Q: How does a small protein grip a surface that mixes acidic side chains, exposed loop backbone and aromatic rings? Each calls for a different partner, and polar groups that shed water need something in return. That is the problem at this site on a GNAT family acetyltransferase from Bacillales.

The target sequence: MIQLKTERCLIRPFQQSDMARFISYRNNDVWMQHQGFKGLTQSEYEQALLKPADLKTGVQLAIISQKADRLIGDLYLQTEGKSVWLGYTIHPDHARQGYASEAVLGAMDYLATQGFETIKAGIAEDNTASIELIKKLGYRFLEIEDGEAIYLYALRQVGQ

The starting minibinder, 64 residues long: MKRITRAKSKAFQRRVSELRKRQGLPPISAPGQSFSDGQIRTLLEIFEGRFSPEAMAELRRIVE

A model of the two together, with the target as the first chain:
């Protein structure tokens, strides 16, 4: 079971109790204007998110505020050899409060302890906010792949 | 471990969104946004039985 904590967050697999809050922002057209995996029905989201977590096939993890004990965003991880693809979304009511940076940094630390070597993020070129955030975290531009900017971070092995 | 190209991922999301529009449902992605391999496999699993067998075969071929 994948579970990790940051200063303010618990990152864990989705539960049934998370679904209403997840759907409220994932199906918000304005908020999700630059992103994918949206516009699904509740049953479709449940089928995708409530199955057993598996990094190889990809997993959406819930970002839970420890103080409020409720969903404030989600984190996507999928392994590809020793690399991991990463995506994230924060609930609009919690935006611009450092939660995205905190969750991504926590995931980076976790993935380093698991022996992964790199993280990649694919960000639409017009998603300036996400690009600025990932660059601040030390990710480096790798390439443009069919109109999408790919950013990469090299993880340092724990205990090296 | 076949990696699906960004171009194929975008073609997949466009086609799914078109099919869902015929059902009166919203698009599943912003234009030009791609999905990971795992997200595509999850979406194929979700949509099995929700589109015709012909549409499902087309979707699978796009991402081969």
């Amino acid at each position: 079971m994948i579970q990790l904590k940051t200063e303010r967050c618990l990152i864990r697999p989705f539960q049934q109790s998370d679904m209403a809050r997840f759907i409220s922002y994932r199906n918000n057209d304005v908020w999700m204007q630059h992103q994918g995996f949206k516009g699904l029905t509740q049953s479709e989201y449940e089928q995708a998110l409530l199955k057993p977590a598996d990094l190889k096939t990809g997993v959406q993890l819930a970002i839970i505020s420890q103080k409020a004990d409720r969903l404030i965003g989600d984190l996507y991880l999928q392994t590809e050899g020793k690399s991991v693809w990463l995506g994230y979304t924060i609930h609009p009511d919690h935006a611009r409060q450092g939660y995205a940076s905190e969750a991504v940094l926590g995931a980076m630390d976790y993935l380093a302890t698991q022996g992964f070597e790199t993280i990649k993020a694919g960000i639409a070129e017009d998603n300036t906010a996400s690009i600025e955030l990932i660059k601040k975290l030390g990710y480096r531009f790798l390439e443009i792949e069919d109109g999408e900017a790919i950013y990469l971070y090299a993880l340092r092995q724990v205990g090296q | 471990m076949k990696r699906i190209t960004r171009a194929k991922s975008k073609a997949f999301q466009r086609r799914v969104s078109e099919l869902r529009k015929r059902q009166g449902l919203p698009p599943i992605s912003a234009p030009g946004q791609s999905f990971s391999d795992g997200q595509i496999r999850t979406l194929l699993e979700i949509f099995e039985g929700r589109f015709s067998p012909e549409a499902m075969a087309e979707l699978r071929r796009i991402v081969e």

A: The binder offers two helices and a connecting loop. The first helix brings basic side chains to target Glu44, Glu145 and Glu148, the loop follows target His34 to Gly39, and the second helix meets target Phe37, Ala48 and Tyr76. All structures and binding outcomes here are predicted, not measured.

Q: What happens with S29N and T42W?

A: Computed binding stays about level, so the starting design is kept. In the second helix, Thr42 rests on target Ala48 and hydrogen-bonds to Lys51. Tryptophan trades that for packing against target Phe37, Lys51, Gly58, Val59 and Tyr76, while loop residue 29 stays marginal. Broader contact brings this pair no net gain.

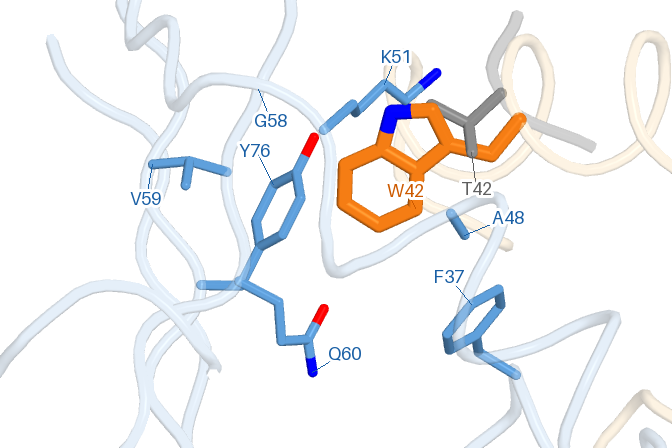
T42W near target Phe37, Lys51 and Tyr76, with the old side chain gray, the new one orange and target residues blue. Here and below, any dashes link polar atoms that lie close in one sampled model; the text follows the consensus of the predictions, so the two can differ.

Q: And D37S with E45W?

A: Computed binding drops sharply, and the variant has no reliable pose. Both positions lie in the second helix, where Asp37 only grazes target Gln78 but Glu45 forms a salt bridge with target Lys51. Losing that charge pair is a plausible cause, though the changes are not separated.

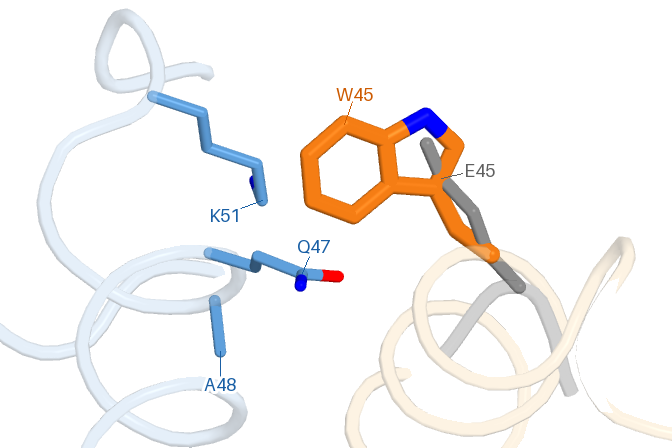
E45W beside target Gln47, Ala48 and Lys51.

Q: How about Q33F and T42G?

A: The calculation strongly disfavors them. In the loop, Gln33 lies against target Gln35 and hydrogen-bonds to Glu148, whereas phenylalanine rests on target Gly36. Glycine gives up threonine's contacts and may loosen the helix. The salt bridge from binder Arg20 to target Glu44 also disappears.

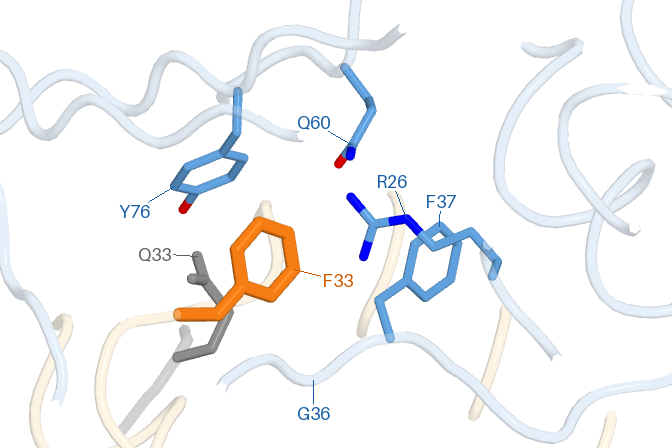
Q33F near target Gly36 and Phe37, with the old binder laid onto the new pose.

Q: What do Q33N and S36L do?

A: Predicted binding is essentially unchanged, and neither is kept. Asn33 still touches target Gln35 but hydrogen-bonds to the His34 backbone instead of Glu148. Further along the loop, Ser36 hydrogen-bonds to target Tyr76 and Gln78, while leucine packs against target Tyr76 and Trp85. Nonpolar contact may compensate for the lost bonds.

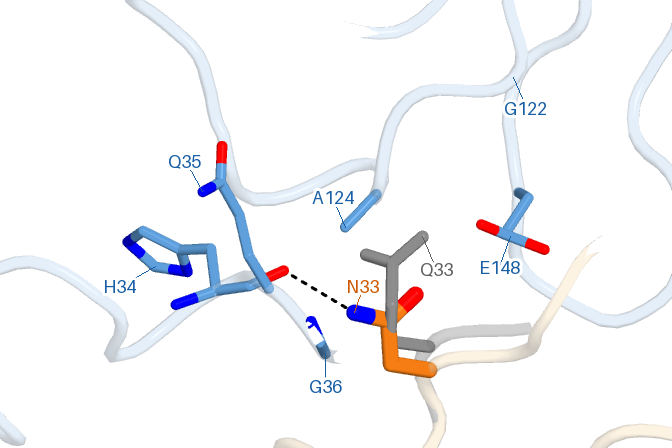
Q33N among target His34, Gln35 and Glu148.

Q: What about Q33V with I46V?

A: Computed binding goes up, making this the best design so far. Val33 keeps the contact with target Gln35 without bonding to Glu148. In the second helix, Val46 meets target Glu44, Gln47 and Ala48, as isoleucine does. Backbone hydrogen bonds appear between binder Ser34 and target Glu148, and binder Glu45 and target Gln47, although binder Arg50 loses its salt bridge. Smaller side chains may let the neighbors settle, but neither change can be credited alone.

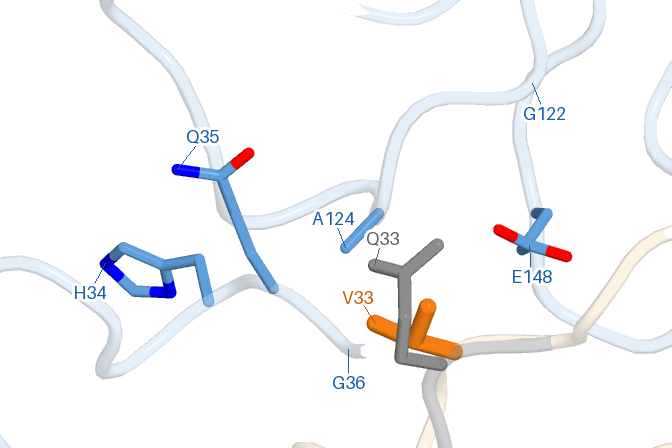
Q33V among target His34, Gln35 and Glu148.

Q: With both valines carried forward, what does A30L do?

A: It is predicted to diminish binding. Loop residue Ala30 nestles against target His34 and Gln35, pairing backbones with the latter. Leucine merely brushes target Gly36 and Phe37, and the first helix loses bonds to target Asp146 and Glu148. The extra bulk probably reseats the loop.

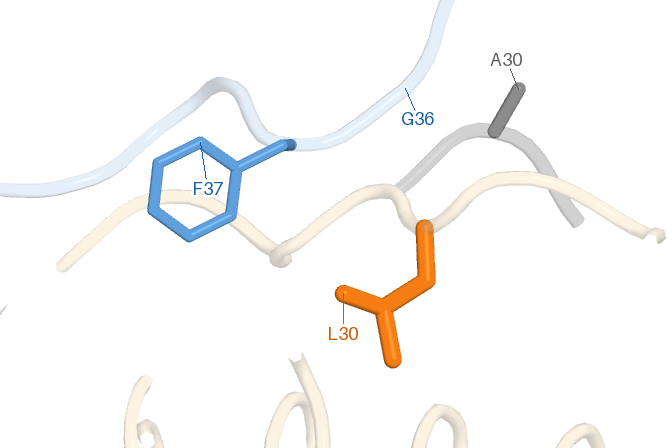
A30L near target Gly36 and Phe37, with the old binder laid onto the new pose.

Q: And G32E plus Q39V?

A: This variant is a much poorer predicted binder. In the second helix, Val39 retains glutamine's contact with target Tyr76 and adds Phe37, but binder Leu43 loses its hold on that same Phe37. Loop residue Glu32, marginal like the glycine it replaces, puts a negative charge near target Asp146 and Glu148. Repulsion or disturbed packing could be responsible.

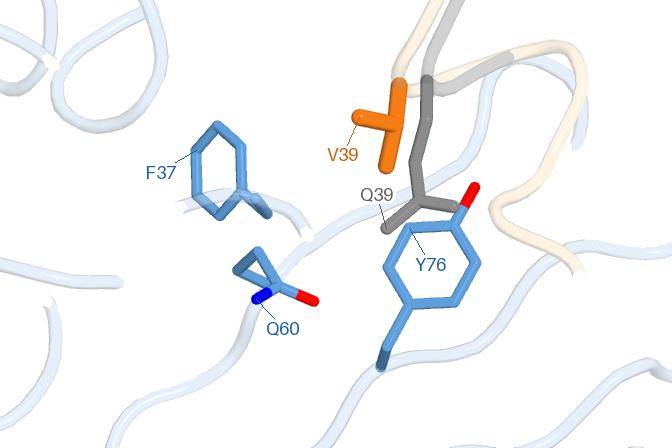
Q39V beside target Phe37, Gln60 and Tyr76.

Q: How do I28Q and G32Y fare?

A: Computed binding falls steeply. The loop backbone at Ile28 hydrogen-bonds to the backbone of target Phe37 and Lys38. Gln28 loses this pairing, Tyr32 finds no lasting partner, and the pose shifts. Isoleucine's branched side chain may favor the extended shape that the pairing needs.

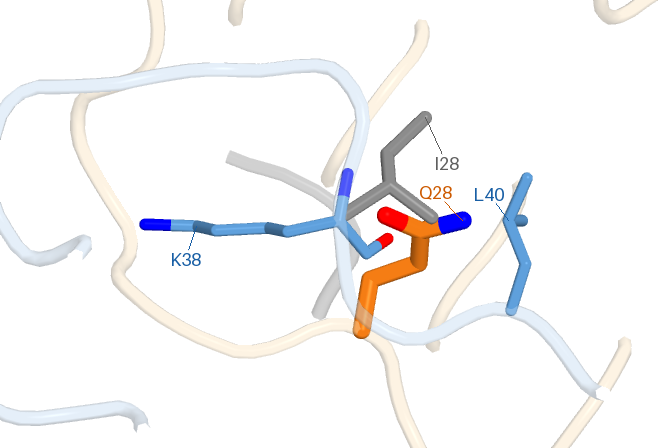
I28Q beside target Lys38 and Leu40.

Q: What about I28D alone?

A: It is computed to be highly unfavorable, with no dependable pose from which to read new contacts. This isolates position 28 and suggests that a side chain can matter even when the residue's hydrogen bonds run through its backbone.

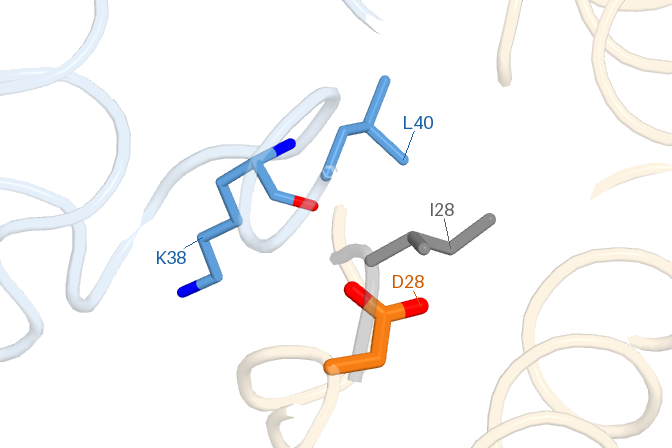
I28D near target Lys38 and Leu40, with the variant laid onto the earlier design's pose.

Q: What comes of G32R and V33S?

A: The calculation is roughly indifferent, so the best design so far stands. Arg32 reaches target Ala124 and forms salt bridges with Glu125 and Asp126, while Ser33 touches target Gln35 as valine does. The new charge pairs may barely repay the cost of shedding water, or the changes may offset each other.

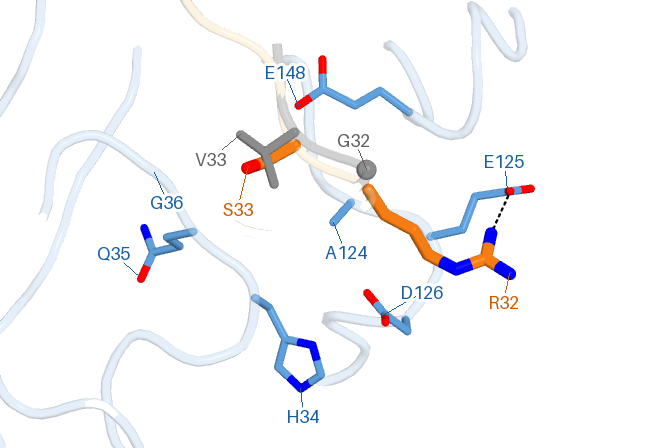
V33S and G32R with target Gln35, Ala124, Glu125 and Asp126.

Q: And R20M?

A: Computed binding goes down a long way. From the first helix, Arg20 hydrogen-bonds to the backbone of target Gly39 and forms a salt bridge with Glu44. Uncharged methionine holds no stable contact, and binder Pro26 leaves target Gly39 too. New salt bridges from binder Lys10 apparently cannot compensate.

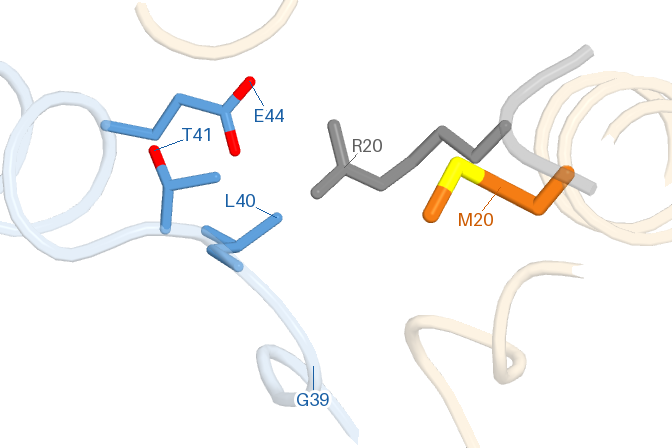
R20M near target Gly39 and Glu44.

Q: What about R20K together with S29H?

A: The pair is predicted to diminish binding greatly. Lys20 keeps the bond to target Gly39 but lacks the bridge to Glu44, and His29 remains peripheral, like serine. Positive charge alone seems insufficient: arginine's longer, forked end may be needed to span both partners, though His29 could share the blame.

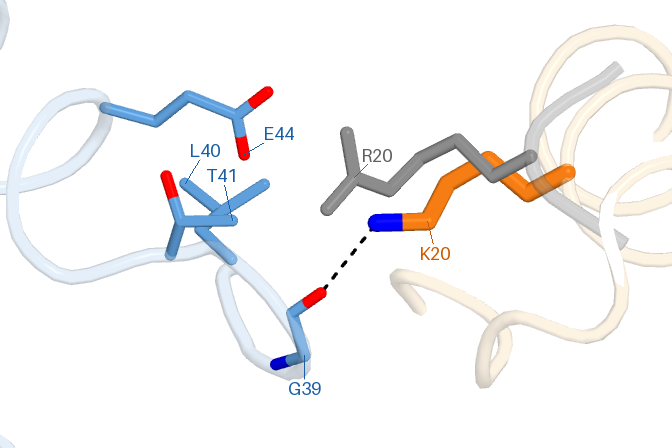
R20K near target Gly39 and Glu44.

Q: How do R6Y and Q39L turn out?

A: They are heavily disfavored by the calculation, which finds no trustworthy pose. In the first helix, Arg6 lies against target Trp85 and forms salt bridges with Glu145 and Glu148. Tyrosine cannot supply that charge, a likely cause, although replacing Gln39 beside target Tyr76 may contribute.

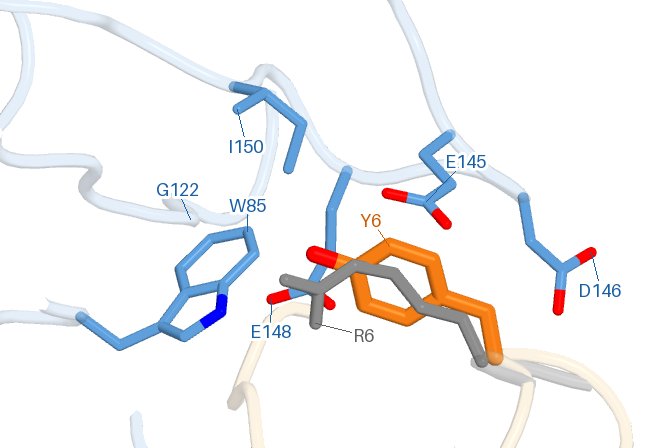
R6Y near target Trp85, Glu145 and Glu148, with the variant laid onto the earlier design's pose.

Q: What does S36F do?

A: It is predicted to boost binding and joins the best design so far. Serine's hydrogen bonds to target Tyr76 and Gln78 give way to a ring packed against target Tyr76, Trp85, Leu86 and Gly87. Binder Arg6 and Lys10 gain packing too. An aromatic ring probably fills this patch more fully than serine or the earlier leucine, whose variant is neutral.

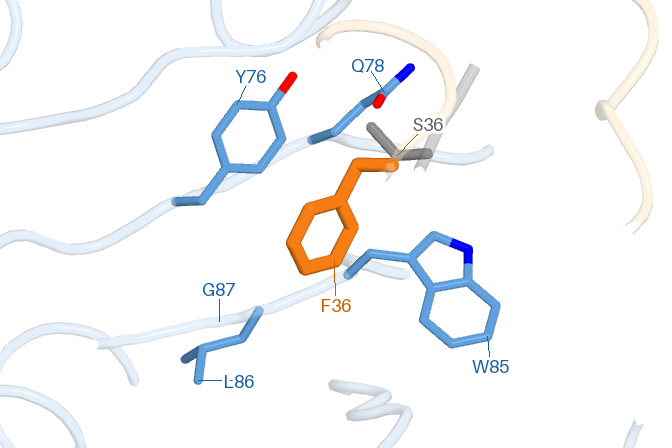
S36F among target Tyr76, Gln78, Trp85, Leu86 and Gly87.

Q: With Phe36 in place, what about S17D and F35L?

A: Computed binding rises, and both changes are carried forward. In the first helix, residue 17 has no persistent target contact before or after. In the loop, Leu35 covers target Gly36 and Phe37 just as phenylalanine does. Binder Arg6 gains contact with target Asp146 and loses Ile150, and the loop's hold on target Gln35 loosens. These contacts do not explain the gain.

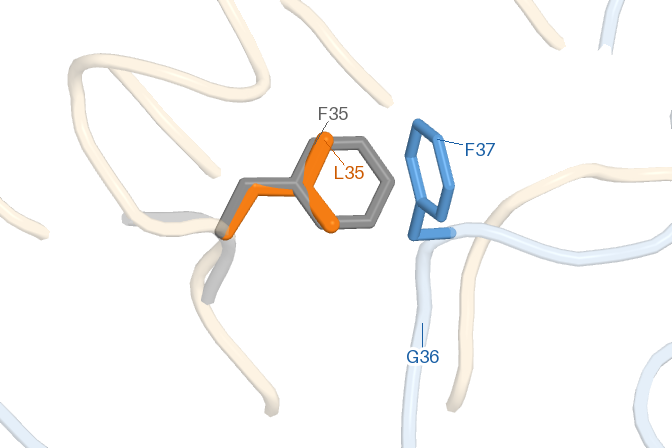
F35L beside target Gly36 and Phe37.

Q: And S29N with V33L?

A: That variant is a poorer predicted binder. Both loop positions go from glancing to firm contact: Asn29 hydrogen-bonds to the backbone of target Gly36, and Leu33 presses against target Gln35, Ala124 and Glu148. However, binder Lys10 loses its salt bridge to target Glu148, which may outweigh the additions.

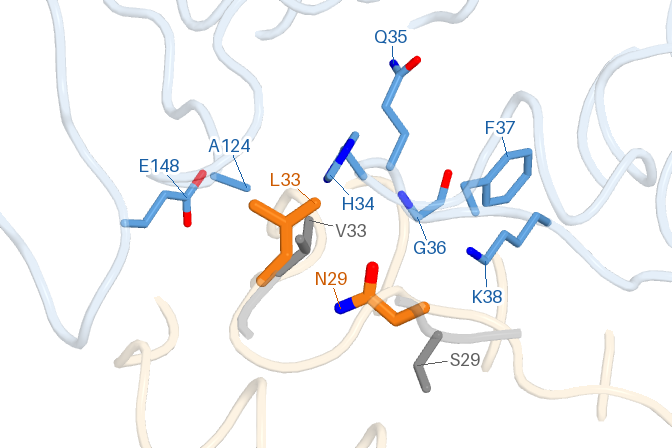
V33L and S29N with target Gln35, Gly36, Ala124 and Glu148.

Q: What happens with R20H?

A: Computed binding goes down sharply. Histidine keeps neither of arginine's links to target Gly39 and Glu44, and the second helix loses contacts with target Tyr76 and Lys51. Shorter and mostly uncharged, histidine presumably cannot span the gap.

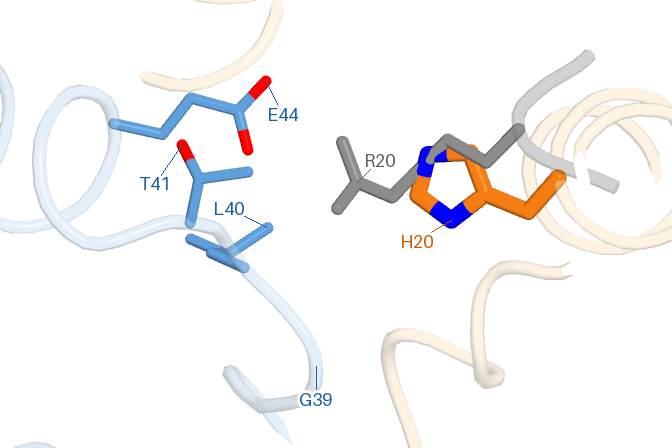
R20H near target Gly39 and Glu44.

Q: Which design comes out best overall?

A: The one carrying S17D, Q33V, F35L, S36F and I46V. It is a far better predicted binder than the start, with a confidently modelled interface.

Its sequence: MKRITRAKSKAFQRRVDELRKRQGLPPISAPGVSLFDGQIRTLLEVFEGRFSPEAMAELRRIVE

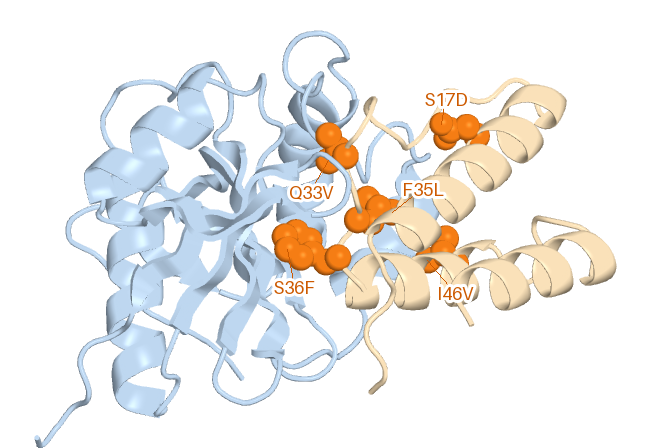
The final complex, with the target pale blue, the binder pale orange and side chains that differ from the start as orange spheres.

Q: So what does this target want from a binder?

A: The predictions favor arginine at binder position 20, linking target Gly39 and Glu44, and isoleucine at 28, where the backbone pairs with target Phe37. They favor phenylalanine at 36 against target Tyr76 and Trp85, and a small residue such as alanine at 30. Single changes support each of these.

Paired changes give less certain support to binder Arg6 facing target Glu145 and Glu148, binder Glu45 facing target Lys51, and binder Gln39 beside target Tyr76. Valines at 33 and 46 are favored together, as are Asp17 and Leu35.

The predictions argue against replacing Arg20, making position 28 polar or enlarging position 30, and more tentatively against bulky hydrophobic residues at 33 or glycine at 42. They also caution against counting on added contacts alone, especially when these come at the expense of salt bridges from the first helix.